Mutating a minibinder against Pyramidobacter L-2-amino-thiazoline-4-carboxylic acid hydrolase

The starting design is a helical minibinder of 67 residues that lays its first helix across a mostly helical surface of the target, L-2-amino-thiazoline-4-carboxylic acid hydrolase from Pyramidobacter. All structures and binding outcomes here are computer predictions, not measurements.

Target sequence (possibly one domain of the enzyme): MRREAAAPFFSMLRGMAAAVAAQLAGGFEEAEVRAMLARADEAFQADIPFIPEVGADNPWLKSLVGVAWLSGVWLQLEKRGWSLPRISLATQKALAAFAQSSLPAEKRSAMGAAMCSPELAEKIAARSRERRFPDDWLVEAVLPREGESFDVGYDVFKCPVVQYLEERGLRRFAAWFCRDDYPLHAAMGVRLERTRTLADGADRCDFRLKLCEEPFTQIME

Starting binder: MKYSNFFYLQWLEYLVYLLLDEEEQKEFFSGLKDEKKREEVVEALKNSTTNDSEEIIEKVQKIMIRD

Modelled complex:
């Protein structure tokens, strides 16, 4: 990714940093939290060229950029003796708070309804099949069969997030970063079910989405 | 600085994919390179009294098409 393509995300990353700082406040002095986040930002700036190209109009690009930035935060916390489960829980709580404070609940529900649209899923899948970017997600839309209770699904056969982490020597983070999907979907009122992930060595991620009556909080331990 | 704009833009991109054809999508994403237009569309989403997807995208397209 070129730096010009990353610039639109800097305000998002500042918001994520504030949410992370709030989660760390009880465990570190303020100056140390600032130092960790400064080092994470330096690492992110250096790592922008290594972020896979997936297209500026990619609806999932924000997740890739977010993970690239968070990996620097995770290295700072791991260096200070935090376990990956502990880091993951803190990150999930930060992202839940970030999402919940970003839109009113009614608008988060409207976004959740769009996320659960089979028509949207097919358009995302169709774009992925064009292979305009070699490192892009490769996705199939999944419709519920008779008796299945989800609204729409995605089978993901190729993931630039896992690829990025592997190429950076951070493969150990991948399965823990995947847990971030749960609080983010829950904030939009979307129940995520998933039994297989590429991060765990399966042949796909099997996302199944159900729209709920209202947004909720979910943290995966 | 406020981080609320991230989710408004994500929601909008889903609506663009859902409701617009390829030519309209290209025009929309080209317009989003303009920081002033990005800020205007987010403000329109924040102030909207409707959550109807078609009404929202129609309002936003008027902003994106202006010179």
């Amino acid at each position: 990714m070129r730096r010009e393509a990353a610039a639109p995300f800097f305000s998002m990353l500042r918001g994520m940093a504030a949410a992370v700082a709030a989660q760390l406040a009880g465990g570190f002095e303020e100056a140390e939290v600032r130092a960790m986040l400064a080092r994470a930002d330096e690492a992110f700036q250096a790592d922008i060229p290594f972020i896979p190209e997936v297209g500026a109009d990619n609806p999932w690009l924000k997740s890739l950029v977010g993970v690239a930035w968070l990996s620097g935060v995770w290295l700072q916390l791991e260096k200070r003796g935090w376990s990956l489960p502990r880091i993951s829980l803190a990150t999930q709580k930060a992202l839940a708070a970030f999402a919940q404070s970003s839109l009113p609940a009614e608008k988060r529900s409207a976004m959740g309804a769009a996320m659960c649209s089979p028509e949207l899923a097919e358009k995302i899948a169709a774009r992925s099949r064009e292979r305009r970017f070699p490192d892009d997600w490769l996705v199939e839309a999944v419709l519920p069969r008779e008796g299945e209770s989800f609204d729409v699904g995605y089978d993901v056969f190729k993931c630039p997030v896992v690829q990025y982490l592997e190429e950076r020597g951070l493969r150990r983070f991948a399965a823990w970063f995947c847990r971030d999907d749960y609080p983010l979907h829950a904030a939009m009122g979307v129940r995520l079910e998933r039994t297989r992930t590429l991060a765990d060595g399966a042949d796909r991620c099997d996302f199944r989405l159900k729209l709920c009556e209202e947004p909720f909080t979910q943290i995966m331990e | 600085m406020k981080y609320s704009n991230f989710f408004y833009l994500q929601w909008l991109e889903y609506l663009v994919y859902l409701l617009l054809d390829e030519e309209e999508q290209k025009e929309f994403f080209s317009g989003l390179k303009d920081e002033k237009k990005r800020e205007e569309v987010v403000e329109a989403l924040k102030n909207s009294t409707t959550n109807d997807s078609e009404e929202i995208i129609e309002k936003v397209q008027k902003i994106m098409i202006r010179d």

Near the beginning of helix 1, binder Phe6 and Phe7 rest against target Phe98 and its neighbours, while binder Tyr8 and Trp11 meet target Lys107. Further along, binder Glu13 pairs with target Lys62, and binder Tyr14, Tyr17 and Leu18 cover the surface around target Pro59 and Leu120. Binder Leu45, Ser48 and Asn51 add hydrogen bonds to target Lys107. Each variant is built on the running best, initially this design.

1. For Tyr14→Arg with Glu22→Ile, predicted affinity declines steeply from the running best. Binder Tyr14 normally lies against target Pro59, Met111, Met115 and Leu120, and binder Glu22, in helix 2, sits near target Glu130. The variant cannot be placed reliably, so its contacts are unknown. Putting a charge into that hydrophobic patch is a plausible cause, although the two mutations cannot be separated.

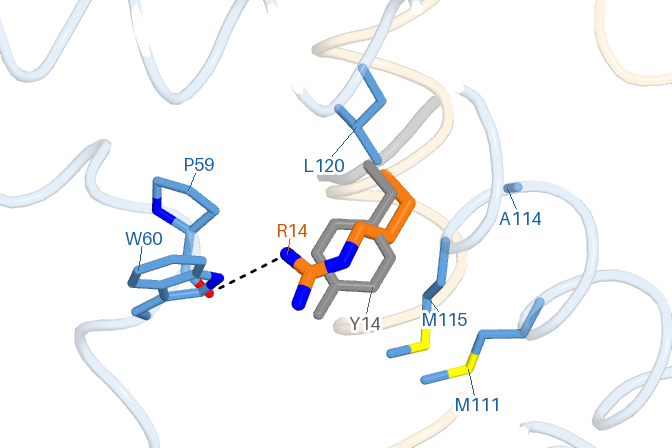
Tyr14→Arg, with the old side chain gray, the new one orange, and target Pro59, Trp60, Met111, Ala114, Met115 and Leu120 blue. Each close-up shows one of several predicted models, with close polar atoms joined by dashes; some don't hold up in repeat predictions, and the text doesn't count them.

2. Carrying Ser48→Tyr, the design is expected to bind much more weakly than the running best. This loop position keeps its backbone hydrogen bond to target Lys107 but loses the side-chain one. Further away, binder Phe6 leaves target Phe98, and binder Tyr17 leaves target Arg127. That suggests the bulky ring disturbs how the whole binder sits.

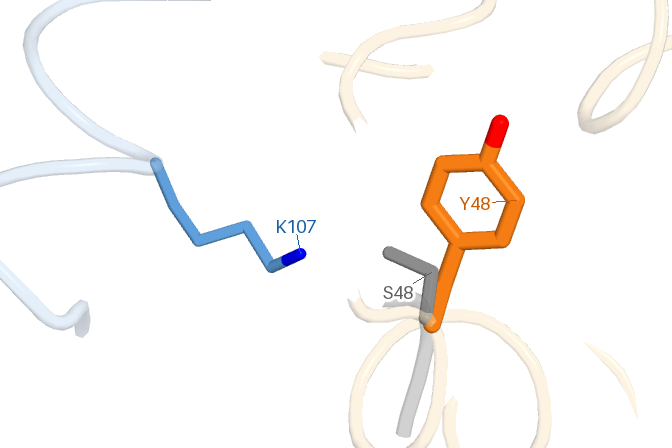
Ser48→Tyr beside target Lys107.

3. Introduced into the running best, Leu18→Glu produces a predicted loss in binding. The leucine rests against target Glu119 and Leu120. Glutamate keeps the Leu120 contact and gains a hydrogen bond to target Ser117, but it brings its negative charge close to Glu119. Repulsion and the loss of hydrophobic surface probably outweigh the new bond.

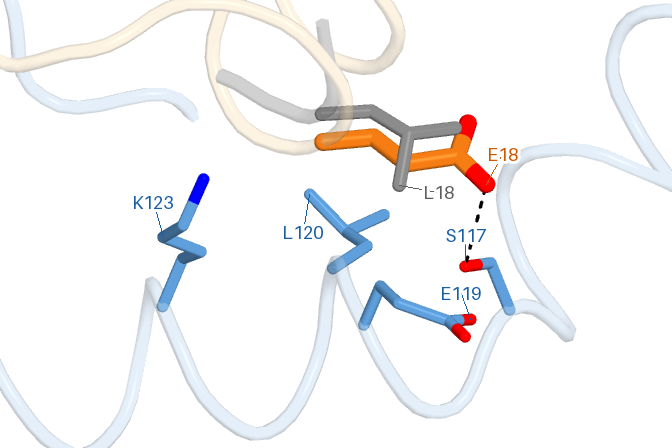
Leu18→Glu with target Ser117, Glu119, Leu120 and Lys123.

4. Next is Glu22→Gln, and modelled binding worsens. The glutamate sits near the like charge of target Glu130, whereas the neutral glutamine only grazes that residue. You might expect removing a repulsion to help, so these contacts do not explain the result.

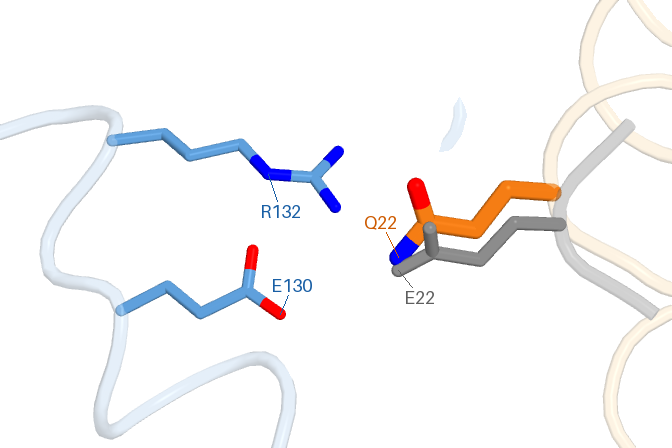
Glu22→Gln with target Glu130 and Arg132.

5. Judged against the running best, Ser4→Leu with Trp11→Tyr gives diminished predicted binding. Either residue at binder position 4 touches target Ser102. The tryptophan spans target Lys107, Ala110 and Met111, while the smaller tyrosine reaches only the last two. Reduced coverage may be the cost, despite a new contact between binder Tyr3 and target Ser11, but neither mutation is tested alone.

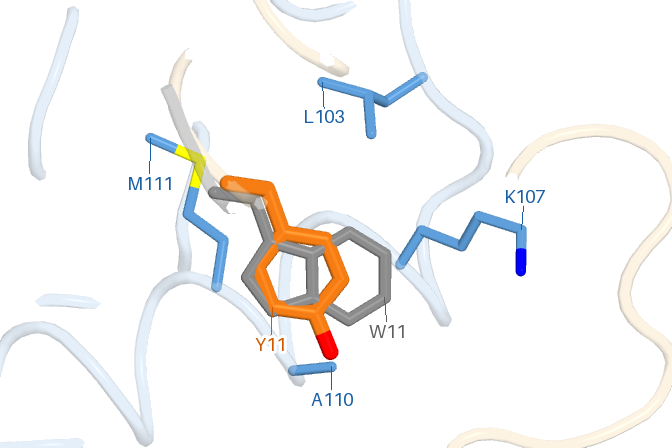
Trp11→Tyr with target Leu103, Lys107, Ala110 and Met111.

6. With Tyr8→Gln on the binder, computed binding is sharply down. The tyrosine lies against target Leu103 and Lys107, and glutamine retains only Leu103. Also gone are the hydrogen bonds from binder Leu45 to target Lys107 and from binder Tyr17 to target Arg127, plus binder Phe7's contact with target Met188. The ring may help hold the flexible lysine where other binder groups can reach it.

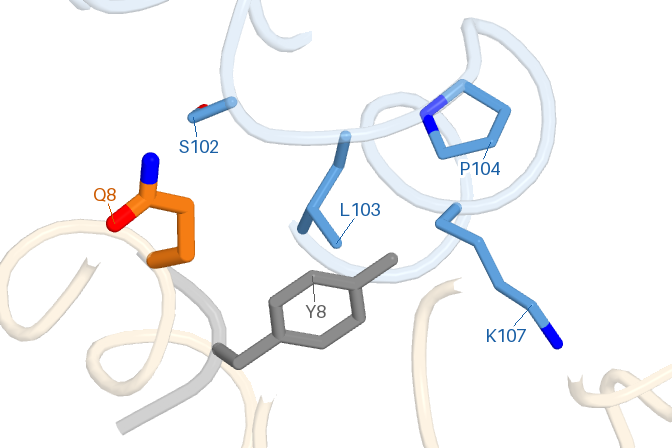
Tyr8→Gln with target Ser102, Leu103, Pro104 and Lys107.

7. For Leu15→Gln with Leu19→Phe, the affinity prediction is a large decline. The two leucines only brush target Ala114 and Lys123, respectively, and the variant has no dependable docked structure. Such light contacts do not explain the drop. One possibility is that these helix 1 residues support the binder's own fold.

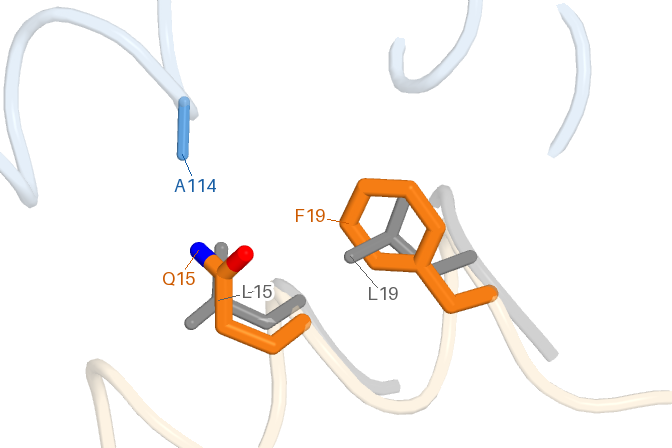
Leu15→Gln and Leu19→Phe with target Ala114.

8. Carrying Glu13→His, the design is predicted to bind more strongly than the running best. It gives up the salt bridge to target Lys62, and the histidine instead settles against target Asp57, Asn58 and Pro59, hydrogen bonding to the Asp57 backbone. Binder Asn51 loses its hydrogen bond to target Glu106. Surface salt bridges compete with water and often contribute little, so a compact polar ring fitted against this loop may be worth more. This variant becomes the running best.

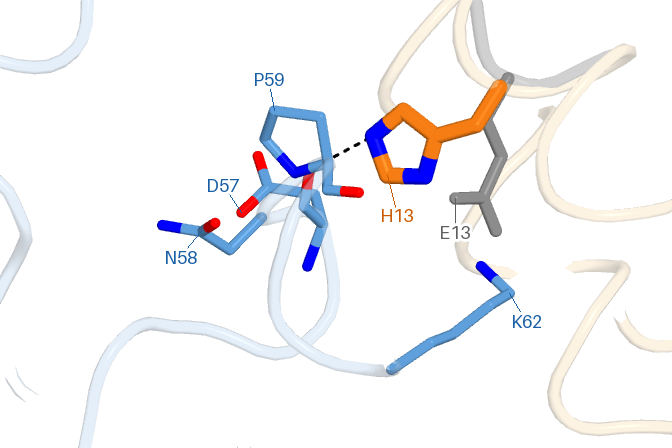
Glu13→His with target Asp57, Asn58, Pro59 and Lys62.

9. Introduced together, His13→Tyr and Asn51→Met produce a large loss in modelled binding. The tyrosine covers the same target loop, but its hydrogen bond moves from the backbone of Asp57 to that of Ala56. Methionine touches target Lys107 without the asparagine's hydrogen bond and no longer meets target Ala110. Binder Tyr17 also leaves target Leu120, although binder Lys46 gains a backbone hydrogen bond to target Lys107. Either the longer ring or the lost amide could be responsible.

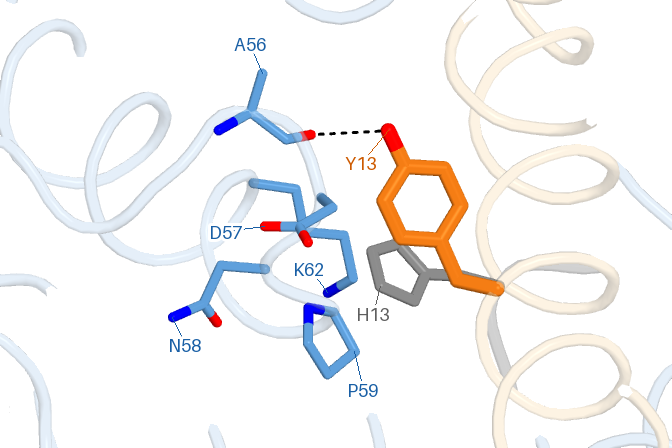
His13→Tyr with target Ala56, Asp57, Asn58, Pro59 and Lys62.

10. The next pair is Tyr3→His and Leu18→Ile, and predicted binding worsens greatly. In the running best, binder Tyr3 lies against target Ser11, Arg14 and Gly15, and binder Leu18 against target Ala114, Glu119 and Leu120. No trustworthy placement emerges for the variant, so there are no new contacts to show which mutation matters.

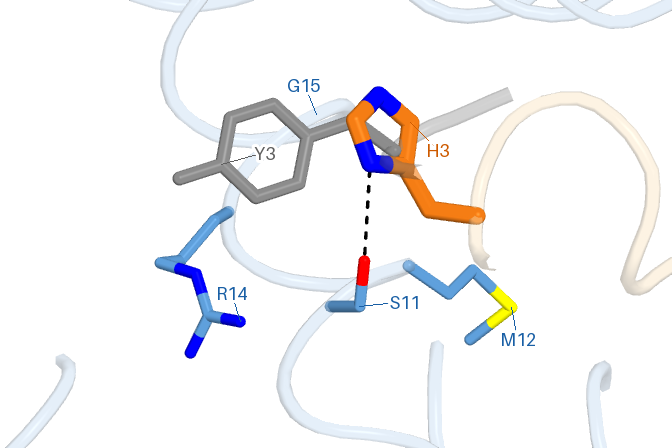
Tyr3→His with target Ser11, Met12, Arg14 and Gly15.

11. Against the running best, Tyr3→His with Asn5→Asp gives much weaker computed binding. The histidine keeps target Gly15 but trades Ser11 and Arg14 for Phe98, while binder Phe6 moves from target Lys62 to target Pro8. Binder position 5 has no lasting target contact before or after. The binder's N-terminal end seems to settle differently, and either mutation could cause that.

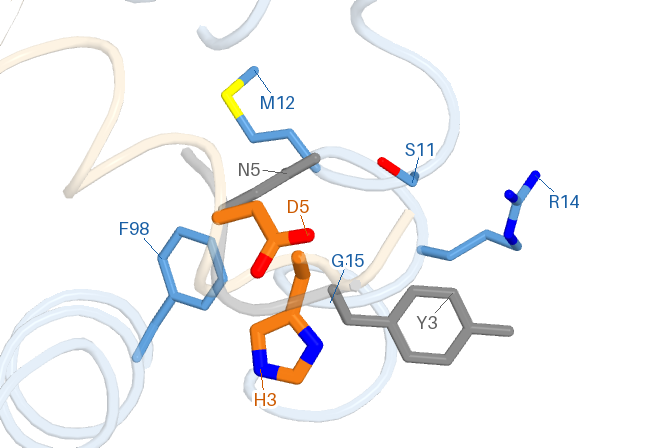
Tyr3→His and Asn5→Asp with target Ser11, Met12, Arg14, Gly15 and Phe98.

12. With Tyr3→Lys and Tyr17→Trp on the binder, predicted binding is up. The lysine abandons the patch around target Arg14 and only skims target Ser101. The tryptophan keeps the tyrosine's contacts with target Asp57, Pro59, Lys123 and Ile124 but loses Leu120. It still lies against target Arg127, whose hydrogen bond now comes from binder Gln25 instead. Binder Ser4 shifts from target Ser102 to Phe98, and binder Asn51 regains target Glu106. The broad indole may suit this surface, but the credit belongs to the pair, and both mutations are carried forward.

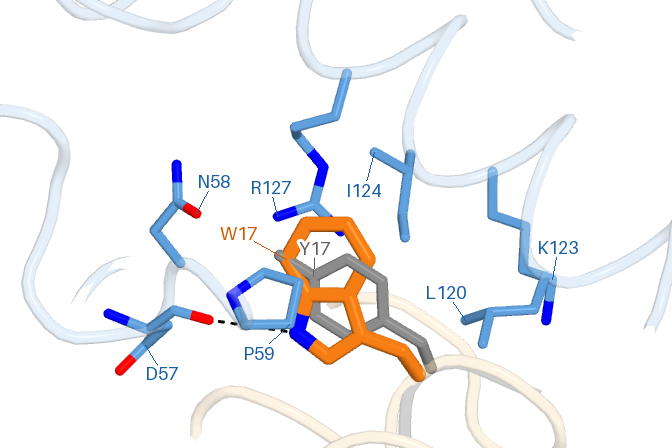
Tyr17→Trp with target Asp57, Asn58, Pro59, Leu120, Lys123, Ile124 and Arg127.

13. For Leu18→Ile with Ile57→Val, predicted affinity shows no real departure from the running best. Binder position 18 keeps target Ser117 and Leu120 and swaps Glu119 for Ala114. Binder position 57, in helix 4, makes no persistent target contact in either form. Binder Phe7 picks up target Met111 and binder Trp17 picks up target Leu120, with no evident net benefit. Neither mutation is kept.

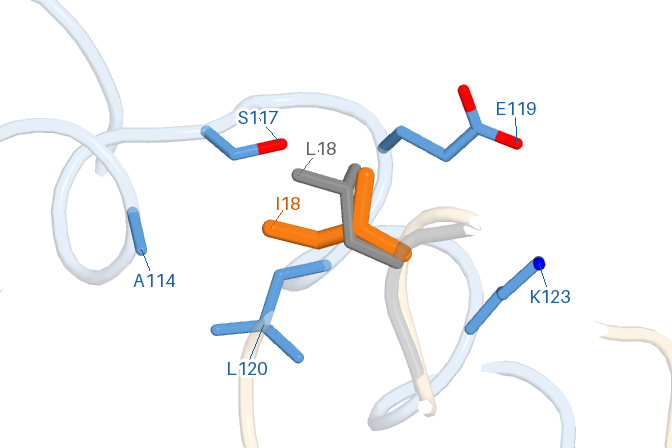
Leu18→Ile with target Ala114, Ser117, Glu119, Leu120 and Lys123.

14. Carrying Leu18→Ile alone, the design is expected to be a far weaker binder than the running best. The isoleucine gains target Ala114 but loses both Ser117 and Glu119. The binder shifts, and its Leu45 and Asn51 lose hydrogen bonds to target Lys107 and Glu106, respectively. Isoleucine branches close to the backbone and may fit this helical site less dependably. The previous variant implies that Ile57→Val compensates, though the contacts do not show how.

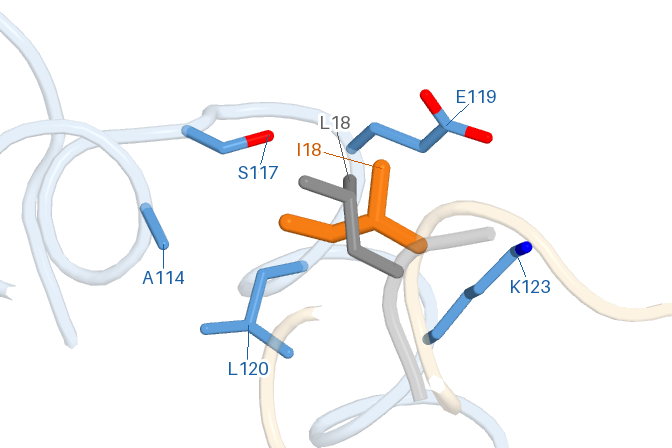
Leu18→Ile among target Ala114, Ser117, Glu119, Leu120 and Lys123.

15. Introduced into the running best, His13→Asn and Trp17→Tyr produce a large predicted loss in binding. Asparagine preserves the hydrogen bond to the backbone of target Asp57 but no longer lies against that residue. The tyrosine recovers its contact with target Leu120 and its hydrogen bond to target Arg127, and binder Glu22 again approaches target Glu130. Neither mutated position loses a hydrogen bond, which suggests that ring surface matters at one or both.

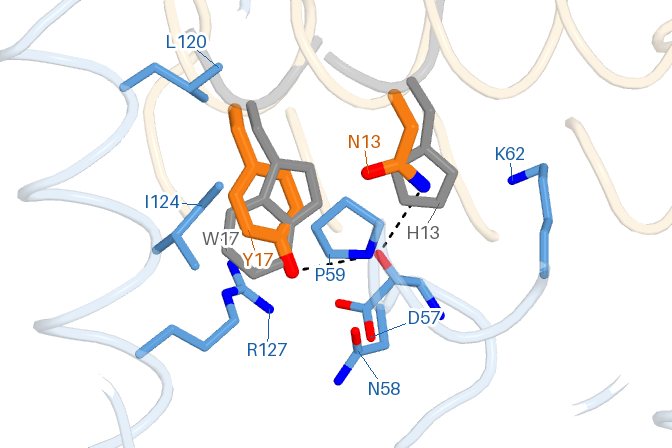
Trp17→Tyr and His13→Asn with target Asp57, Asn58, Pro59, Lys62, Leu120, Ile124 and Arg127.

16. Here the mutation is Gln10→Tyr, and modelled binding worsens. Both side chains touch target Lys62 and Met111, but glutamine hydrogen bonds to the backbone of target Pro59, whereas tyrosine bonds to Lys62. Binder Ser4 also loses target Phe98, and binder Asn51 its bond to target Glu106. A backbone group is probably a firmer anchor than a mobile lysine side chain.

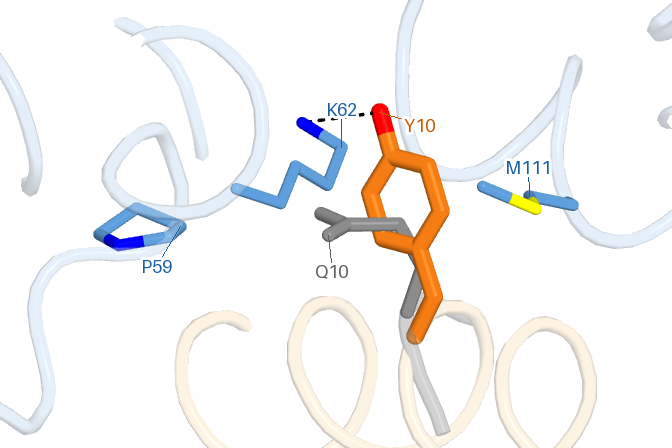
Gln10→Tyr with target Pro59, Lys62 and Met111.

17. Judged against the running best, Phe6→Met with Tyr14→His gives greatly diminished predicted binding. Binder Phe6 normally meets target Met12 and Lys62, and binder Tyr14 covers the patch around target Met111 and Met115. The variant's position on the target is too uncertain to read contacts from. One mutation removes a ring and the other substitutes a smaller, more polar one, so poorer packing at either site is plausible.

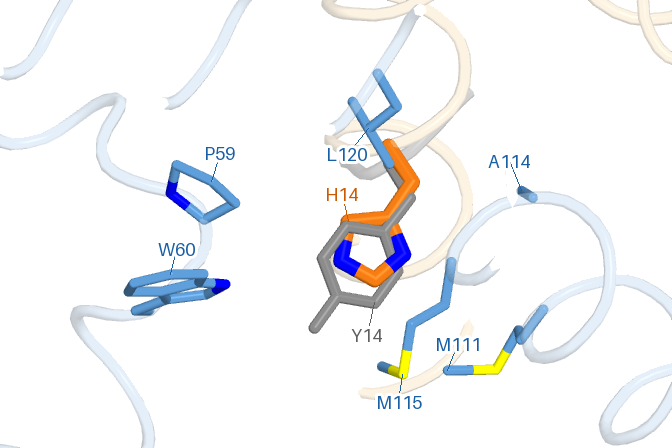
Tyr14→His with target Pro59, Trp60, Met111, Ala114, Met115 and Leu120.

18. With His13→Tyr and Phe29→Gly on the binder, computed binding is far down. Both original residues rest against target Asp57, and the variant yields no reliable complex. Glycine removes a ring and may loosen helix 2. Tyrosine at binder position 13 also appears in variant 9, but always with a second mutation, so its own effect is unresolved.

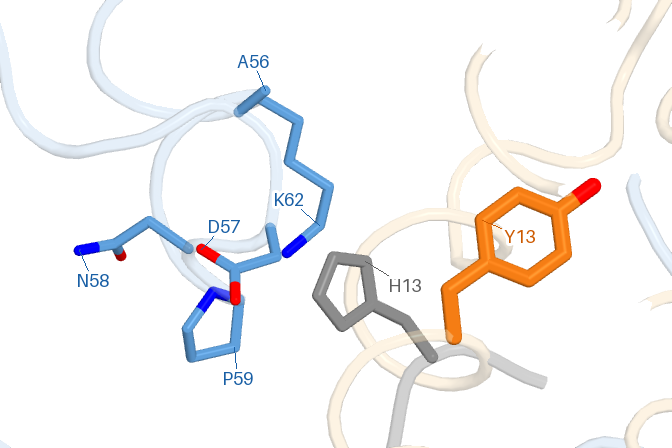
His13→Tyr beside target Ala56, Asp57, Asn58, Pro59 and Lys62.

The best design overall is variant 12, which carries Tyr3→Lys, Glu13→His and Tyr17→Trp. It is predicted to bind far better than the starting design, and its interface is modelled with confidence.

Final binder: MKKSNFFYLQWLHYLVWLLLDEEEQKEFFSGLKDEKKREEVVEALKNSTTNDSEEIIEKVQKIMIRD

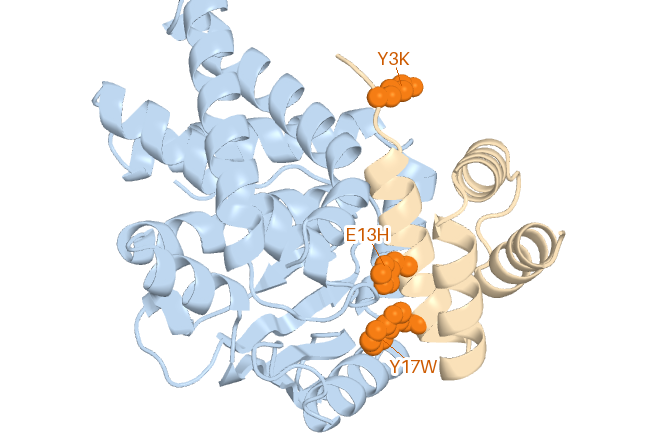
The whole final complex, with the target pale blue, the binder pale orange and the side chains that differ from the start as orange spheres.

For this target, the predictions favor a helix with a broad aromatic face. Binder Phe6 covers target Met12 and Lys62, and binder Phe7 sits among target Phe98, Leu103 and Met188. Binder Tyr8 and Trp11 lie against target Lys107, and binder Tyr14 occupies the methionine-rich patch. Of these five, only Tyr8 is tested alone, and Phe7 is never varied.

Around the target loop from Asp57 to Pro59, the favored side chains combine packing with hydrogen bonds to the backbone: glutamine at binder position 10, histidine at 13 and tryptophan at 17, the last introduced alongside lysine at 3. Leucine is the safest choice at 18. At the edges, the predictions favor small polar residues at binder positions 48 and 51, near target Lys107, and glutamate at 22, which forms a salt bridge with target Arg132 in the final model.

They argue against shrinking the central aromatics, placing an acid beside target Glu119, and putting tyrosine at binder position 10 or 48. Be careful with binder Leu15 and Leu19 too, since changing them together is predicted to be very costly even though they hardly touch the target.